# Mutating a minibinder against an HxlR-type helix-turn-helix protein

The target was an HTH hxlR-type domain-containing protein from Bacteroidota.

Target sequence: MGNNTTEPQKKINNFENLRLALLDESNKDDFCVLHQSYAILGNKWTLLVLGALMHGKKRNSDFQREIPGISPKMLTETLKKLLKYKMIGRKVYPEVPPKVEYWLTDFGKSIADPVMALLNWTKEWKDDLSAVYDGYVSL

Starting binder, the first template: NGGETEEEKRRKRKEKAALLAVMLFAMLVFLVAAIVFSDPGASDEEKKLAQELLDQAEKIFDEAEKEYEELEQ

In silico complex, binder last:
């Protein structure tokens, strides 16, 4: 584990690392990971289900109530995909009638990290962002 | 088209990378809006703003995905 000490500090040069990942095709590893992330998460129903699960465990009826327009078939397919990717967990309670619950795994919860980074950026630059928006709206 | 030049292939790869970055950013924005939309503590105004953001992010995501797929073909 001798390589574990400075991974957070390596991110200090995030702007330069981002440019290399996006503009230099020879950096295949970073580009492949980005493409895989899109393949996994590039579906609005997937993102809506994940968003709902950020608030706690859910049953199928909860998703259908909370996600307008999702069909039972689409919900089933979305949940199966997320289970296959190990982003959510599932448990059947042997009650009468049976109860099935879903929740985020540790991997599923990890998507909160980039979400928090976006929110922190908007907070840090709040005055600048507000000034730009006010100028845009006045046009 | 098997007749593409090396220059054209390189340009397409850079365009795909840019489109992928747009799609990933839109996905993050969409997820933020989805979390707010599903928050039982969110006000009606917050849910309305979240819905608008869901729609805008979805449009950007779908347009970028369409362009990306066209480059694949």
């Amino acid at each position: 584990m001798g390589n574990n000490t400075t991974e957070p500090q390596k991110k200090i040069n995030n702007f330069e690392n981002l440019r290399l990942a996006l503009l230099d095709e020879s950096n295949k590893d970073d580009f492949c990971v980005l493409h895989q992330s899109y393949a996994i998460l590039g579906n609005k129903w997937t993102l809506l289900v994940l968003g709902a699960l950020m608030h706690g465990k859910k049953r199928n009826s909860d998703f259908q109530r909370e996600i307008p327009g999702i069909s039972p078939k689409m919900l089933t397919e979305t949940l199966k995909k997320l289970l296959k990717y190990k982003m959510i967990g599932r448990k059947v309670y042997p009650e009468v009638p049976p109860k099935v619950e879903y929740w985020l795994t540790d991997f599923g919860k990890s998507i909160a990290d980039p979400v928090m980074a976006l929110l922190n950026w908007t907070k840090e630059w709040k005055d600048d962002l507000s000034a730009v928006y006010d100028g845009y709206v006045s046009l | 088209n098997g007749g593409e030049t090396e220059e054209e292939k390189r340009r397409k790869r850079k365009e795909k990378a840019a489109l992928l970055a747009v799609m990933l950013f839109a996905m993050l924005v969409f997820l933020v809006a989805a979390i707010v939309f599903s928050d039982p503590g969110a006000s009606d105004e917050e849910k309305k703003l979240a819905q608008e953001l869901l729609d805008q992010a979805e449009k950007i995501f779908d347009e970028a995905e369409k362009e990306y797929e066209e480059l694949e073909q």

Every structure here was computed, and every statement about binding is a prediction from a modeled interface rather than a measurement.

## The face of binder helix 1

For this binder, L31F+S38A was predicted to hinder binding. In the template, L31 lay against the target's I111 and V115, and S38 against its A52. The mutant could not be placed reliably on the target, so neither the larger ring nor the missing hydroxyl could be singled out.

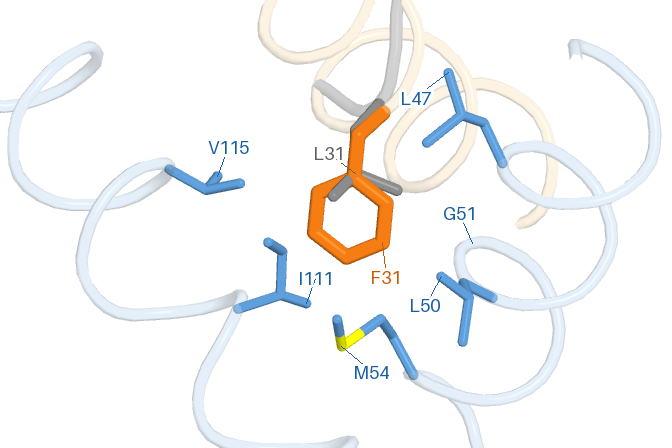
Binder L31F, overlaid on the template's pose near target I111 and V115, with the old side chain gray, the new one orange and target residues blue. In every panel, a dashed line is a polar contact in that particular model; some don't hold up in repeat predictions, and the text doesn't count them.

My guess from the modeling was that F30M weakened binding. The binder's F30 had rested on target K44, L47 and L48, and with methionine no convincing pose emerged. A flat, rigid ring may cover that greasy patch better than a flexible chain.

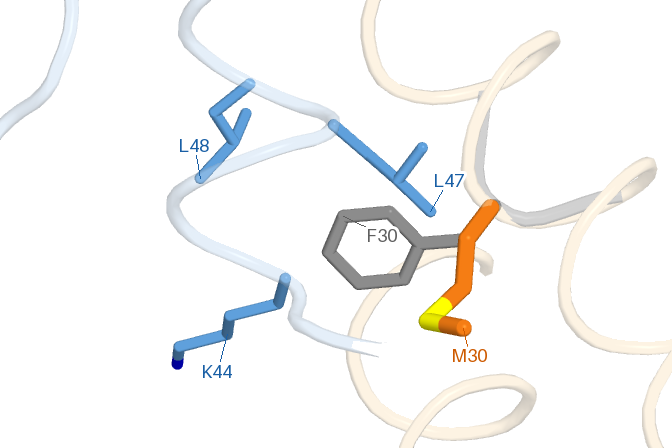
Binder F30M beside target K44, L47 and L48.

Under L24F+S38A, the predicted affinity moved downward. The mutant put a bulky ring where L24 had touched target Y38, and trimmed the serine next to target A52. Its placement was uncertain, leaving the cause open.

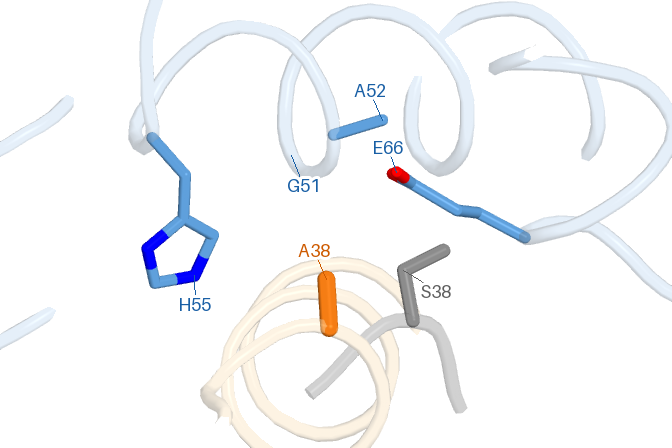
Binder S38A with target G51, A52, H55 and E66.

A quick pass on L24A+D39F suggested that it hurt binding badly. Alanine offered target Y38 less surface than leucine. The binder's loop residue D39 had leaned on target H55 and made a backbone hydrogen bond to it, an arrangement phenylalanine might disturb. There was no dependable pose to check either idea against.

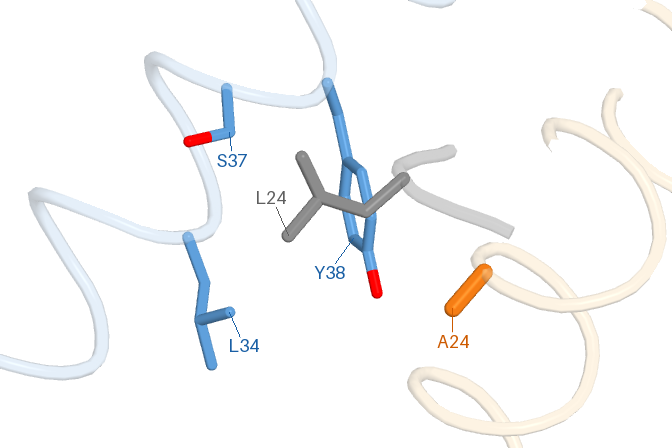
Binder L24A near target L34, S37 and Y38.

The computed verdict on L20R+L24P was sharply reduced binding, with no settled pose. The binder's L20 had nestled among target F31, L34, H35 and Y38, an awkward place for a charge. Proline at 24 also removed a backbone hydrogen-bond donor in mid-helix. Either could have done the damage.

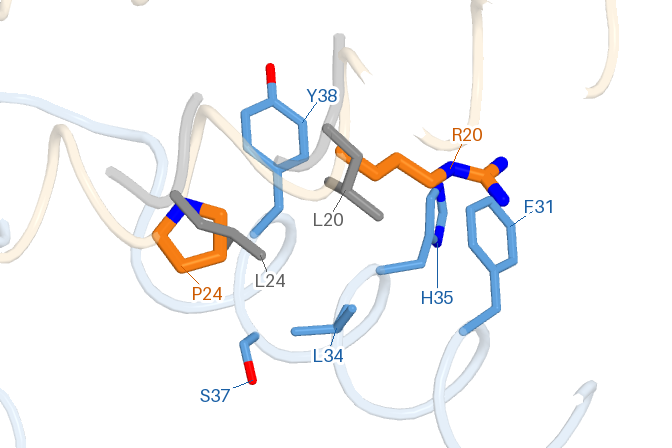
Binder L20R+L24P, overlaid on the template's pose by target F31, L34, H35, S37 and Y38.

For this binder, M27Q+E58Q was expected to hinder binding severely. M27 had fitted against target Y38, L41 and L47, while E58, on helix 2, formed a salt bridge with target K44. The mutant found no clear position, perhaps because it made a hydrophobic contact polar and neutralized a charge pair at once.

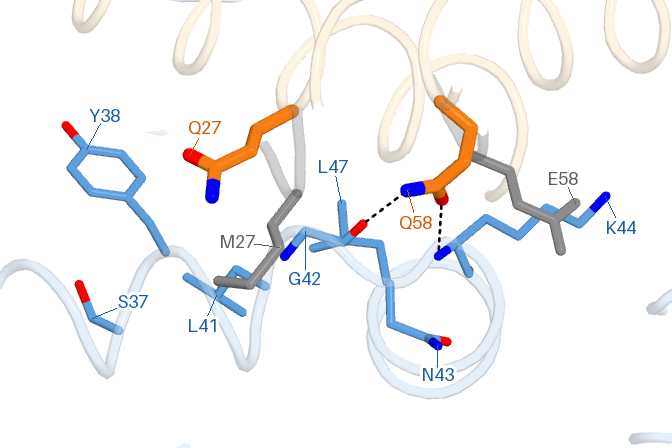
Binder M27Q+E58Q with target Y38, L41, K44, L47 and their neighbors.

My model-based guess was that L31F+L49E greatly weakened binding. Phenylalanine again replaced the leucine facing target I111 and V115, while the binder's L49, on helix 2, had no consistent contact with the target. Glutamate there might have unsettled the binder itself, but without a trustworthy pose the contacts gave no answer.

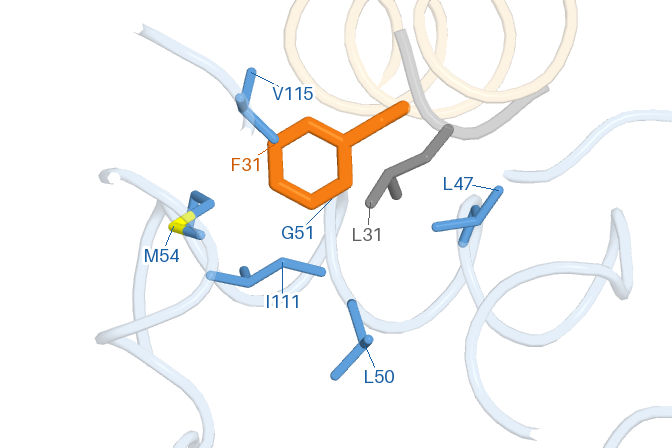
Binder L31F among target L47, L50, G51, M54, I111 and V115.

## Around target L48, G51 and A52

Under A34G, the predicted affinity moved strongly upward. The binder's A34 had pressed on target L48, whereas glycine only grazed L48, G51 and A52. Its neighbors gained: I35 reached target G51, F37 met L48, and S38 hydrogen-bonded to E66. In exchange, L24 and M27 lost touch with target Y38, and F30 with L48.

Glycine usually costs a helix some stability, but here removing a methyl group apparently let the two helices settle closer together. This mutant became the template.

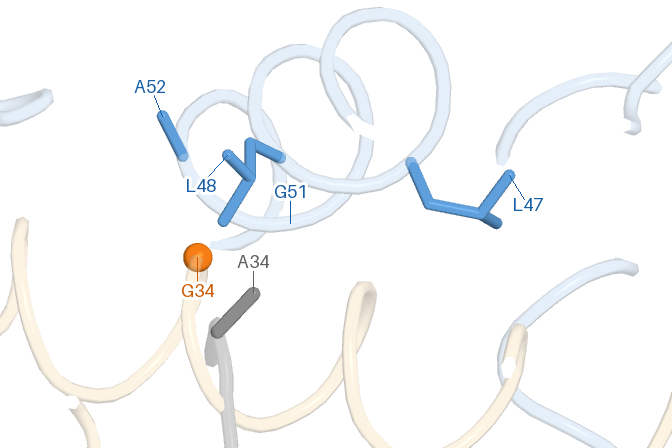
Binder A34G facing target L47, L48, G51 and A52.

A quick computational pass on I35R+L54D indicated that it hurt binding a great deal. The binder's I35 had covered target G51 and M54, with a backbone hydrogen bond to H55, and its L54 had lain on target K44 and L48. Charges plausibly suited these largely nonpolar contacts poorly, and no reliable complex formed.

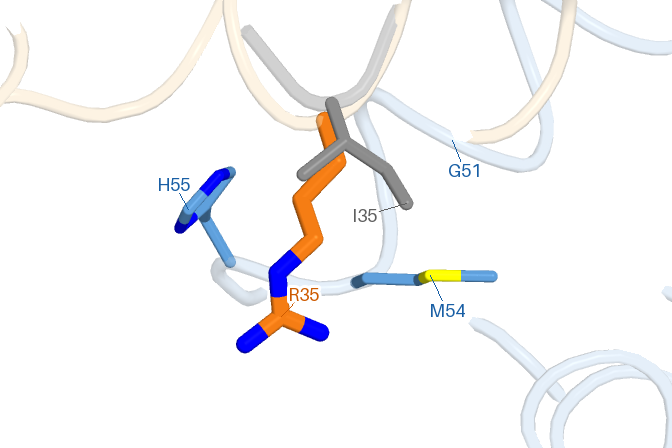
Binder I35R near target G51, M54 and H55.

The predicted verdict on M23Q+F30Y was much reduced binding. Q23 still touched target Y38 as methionine had, and Y30 kept K44 and L47 while adding N43. Elsewhere, the binder's R10 lost a salt bridge to target E25, and its Y68 came away from Y38. Extra polarity at either mutated site may have been costly even though the local contacts survived.

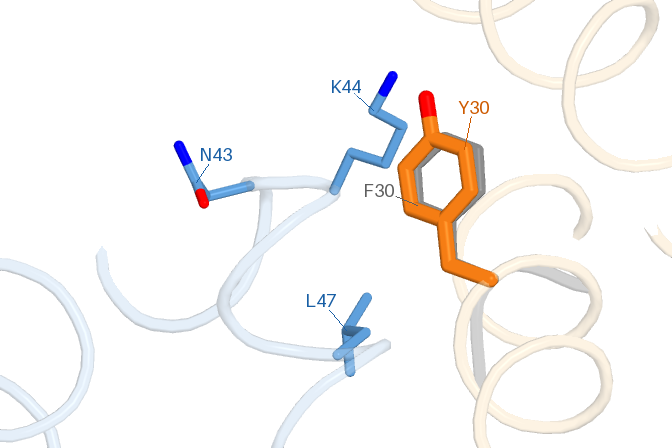
Binder F30Y beside target N43, K44 and L47.

For this binder, G34P was modeled as a major hindrance to binding. Glycine had just skimmed target L48, G51 and A52, and proline yielded no credible pose. Its ring probably crowded this close approach and strained the helix.

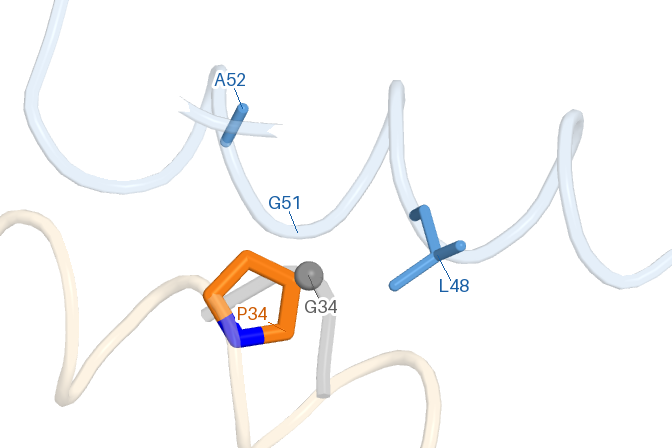
Binder G34P opposite target L48, G51 and A52.

## The edges of the interface

My guess from the model was that R13K left binding about unchanged. The binder's R13 had formed a salt bridge with target E25, while lysine only brushed target D24 and F31. That peripheral charge pair seemed to contribute little, and the template kept arginine.

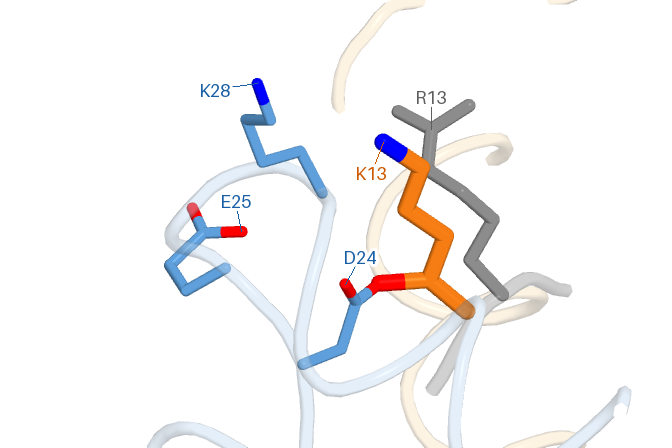
Binder R13K near target D24, E25 and K28.

Under S38A+E69K, the expected affinity moved upward. A38 stayed against target A52 and traded serine's hydrogen bond to E66 for simple contact. The binder's residue 69 hardly reached target Y38 before or after. Alanine's preference for helices or the charge reversal may have helped, but the contacts did not show which. Both mutations joined the template, although S38A had featured in two losing pairs on the starting binder.

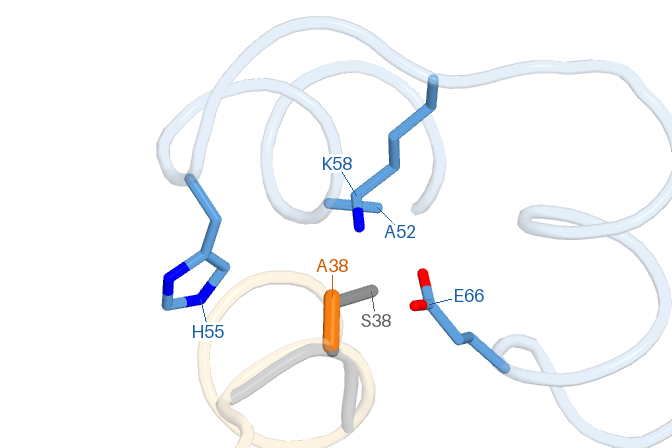
Binder S38A with target A52, H55, K58 and E66.

## The hydrophobic patch at target L47 and I111

A quick pass on L31F alone suggested that it was binding-neutral. The binder's L31 now touched target L47, L50, G51 and I111, and phenylalanine added M54, A112 and V115. The patch evidently had room for a ring, yet wider contact brought no predicted gain. Leucine stayed.

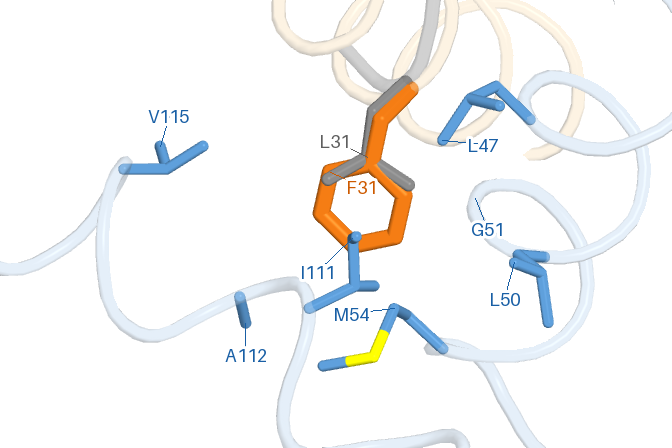
Binder L31F among target L47, L50, G51, M54, I111, A112 and V115.

The modeled verdict on L31F+E65A was reduced binding. The ring sat much as in the previous mutant, though short of target V115. The binder's E65 had lain against target Y38 and hydrogen-bonded to it, whereas alanine scarcely reached it. Binder R10, K16 and Y68 also lost contact with target E25, F31 and Y38, respectively. Since L31F alone was neutral on this template, E65A was the likely cause.

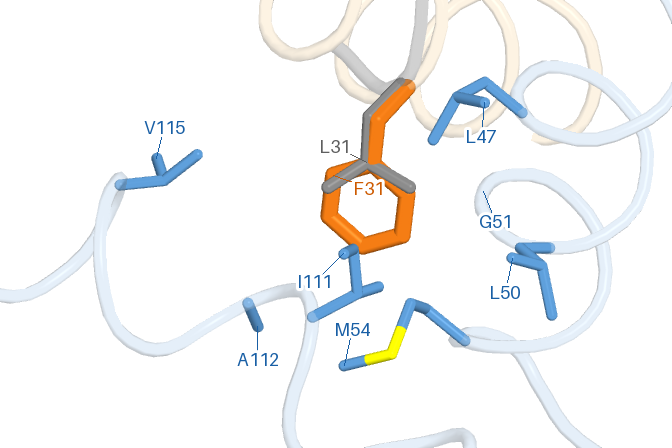
Binder L31F beside target L47, L50, G51, M54, I111 and A112.

For this binder, L31I+D39L was predicted to hinder binding heavily, and its pose was unresolved. Isoleucine branches closer to the backbone than leucine, which might fit poorly by target L47 and G51. Replacing D39 might instead have upset the loop at target H55. Both mutants that put a hydrophobic residue at 39 fared very poorly, though each carried a second mutation.

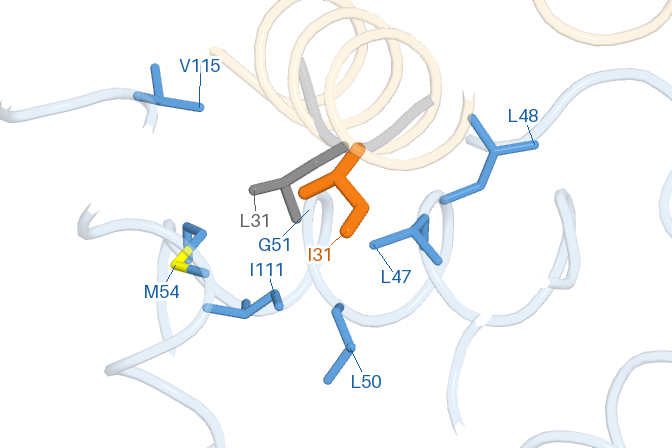
Binder L31I, overlaid on the template's pose near target L47, L50, G51 and I111.

## Along the target's helices

My guess, going by the prediction, was that A21L+L24H strengthened binding. The binder's L24 had made only glancing contact with target L34. Histidine lay against L34, S37 and Y38 and hydrogen-bonded to S37, while binder L31 picked up target A112. Residue 21 had no lasting target contact in either form.

A ring able to hydrogen-bond looked well suited to this partly polar spot, although an indirect contribution from L21 could not be excluded. Both mutations were carried forward.

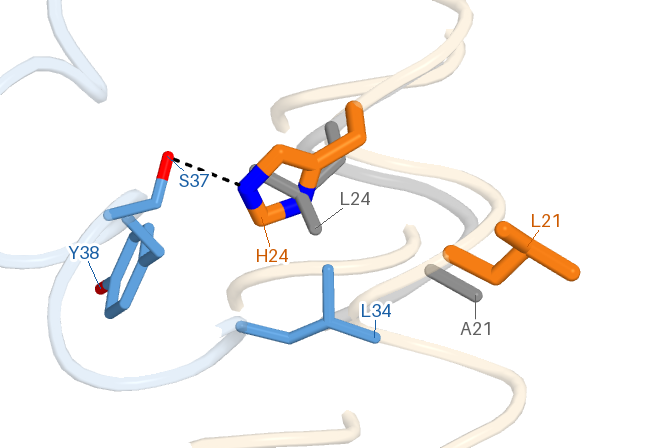
Binder A21L+L24H, with target L34, S37 and Y38.

Under G34M+I35L, the computed affinity moved far downward, and the mutant had no well-defined pose. Methionine put bulk where glycine had skirted target L48, G51 and A52, and leucine reshaped the contact with G51 and M54. Crowding at 34 would agree with the alanine and proline results, but I35L may have shared the blame.

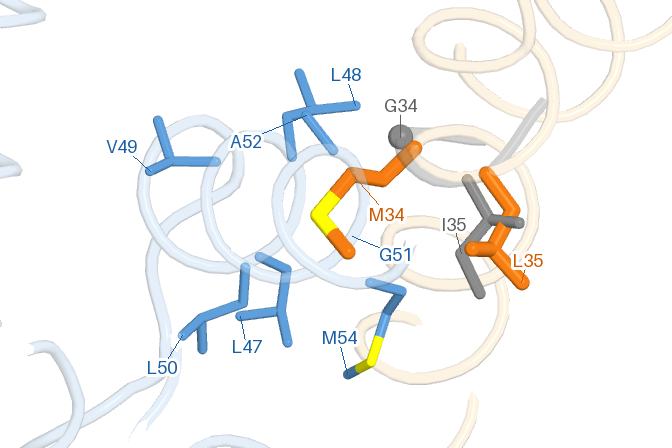
Binder G34M+I35L, overlaid on the template's pose near target L48, G51, A52 and M54.

A quick pass on K16H predicted essentially unchanged binding. Neither side chain held a steady contact with the target, so there was probably little to gain or lose. The template kept lysine.

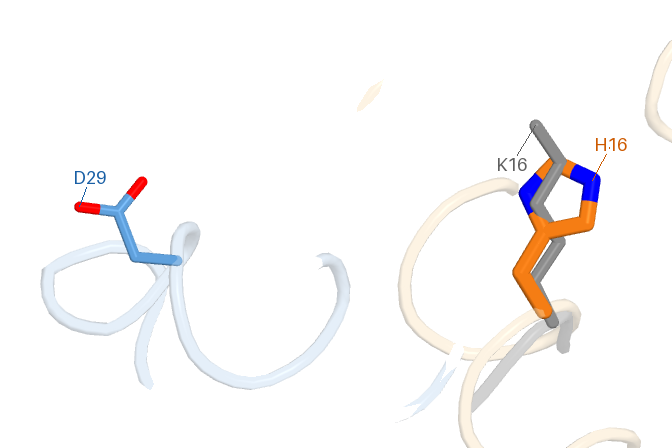
Binder K16H near target D29.

## What this target wants

The best design combined A21L, L24H, A34G, S38A and E69K. It was predicted to bind far better than the starting binder, with a confidently modeled interface.

Final binder: NGGETEEEKRRKRKEKAALLLVMHFAMLVFLVAGIVFADPGASDEEKKLAQELLDQAEKIFDEAEKEYKELEQ

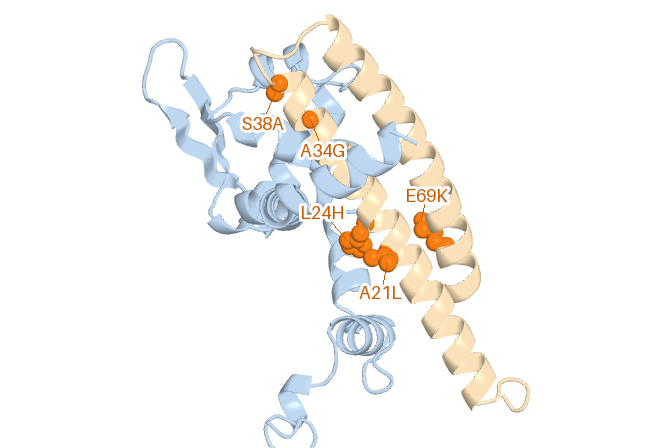
The final complex, with the target pale blue, the binder pale orange and side chains that differ from the start shown as orange spheres.

The predictions favored a mostly hydrophobic face on binder helix 1. L20 and M23 covered the area around target Y38, M27 and F30 met L47, L31 reached I111, and I35 lay over G51 and M54. Phenylalanine beat methionine at 30, while leucine and phenylalanine served about equally at 31. The clearest gain came from glycine at 34, opposite target G51 and A52. Alanine at 38 did well alongside K69.

Around that core, the models favored specific polar partners: binder H24 for target S37, E65 for Y38, E58 for K44, and D39 beside H55. Of these, E65 had the most direct support, since the others changed only in pairs that could not be separated. Binder positions 13 and 16 tolerated the swaps tried.

The predictions argued against bulk at 34 and proline within helix 1. Paired mutants also counted against charged or more polar side chains at 20, 23, 27, 30, 35 and 54, and against hydrophobic ones at 39. Overall, they favored a close fit between helices over simply adding contact.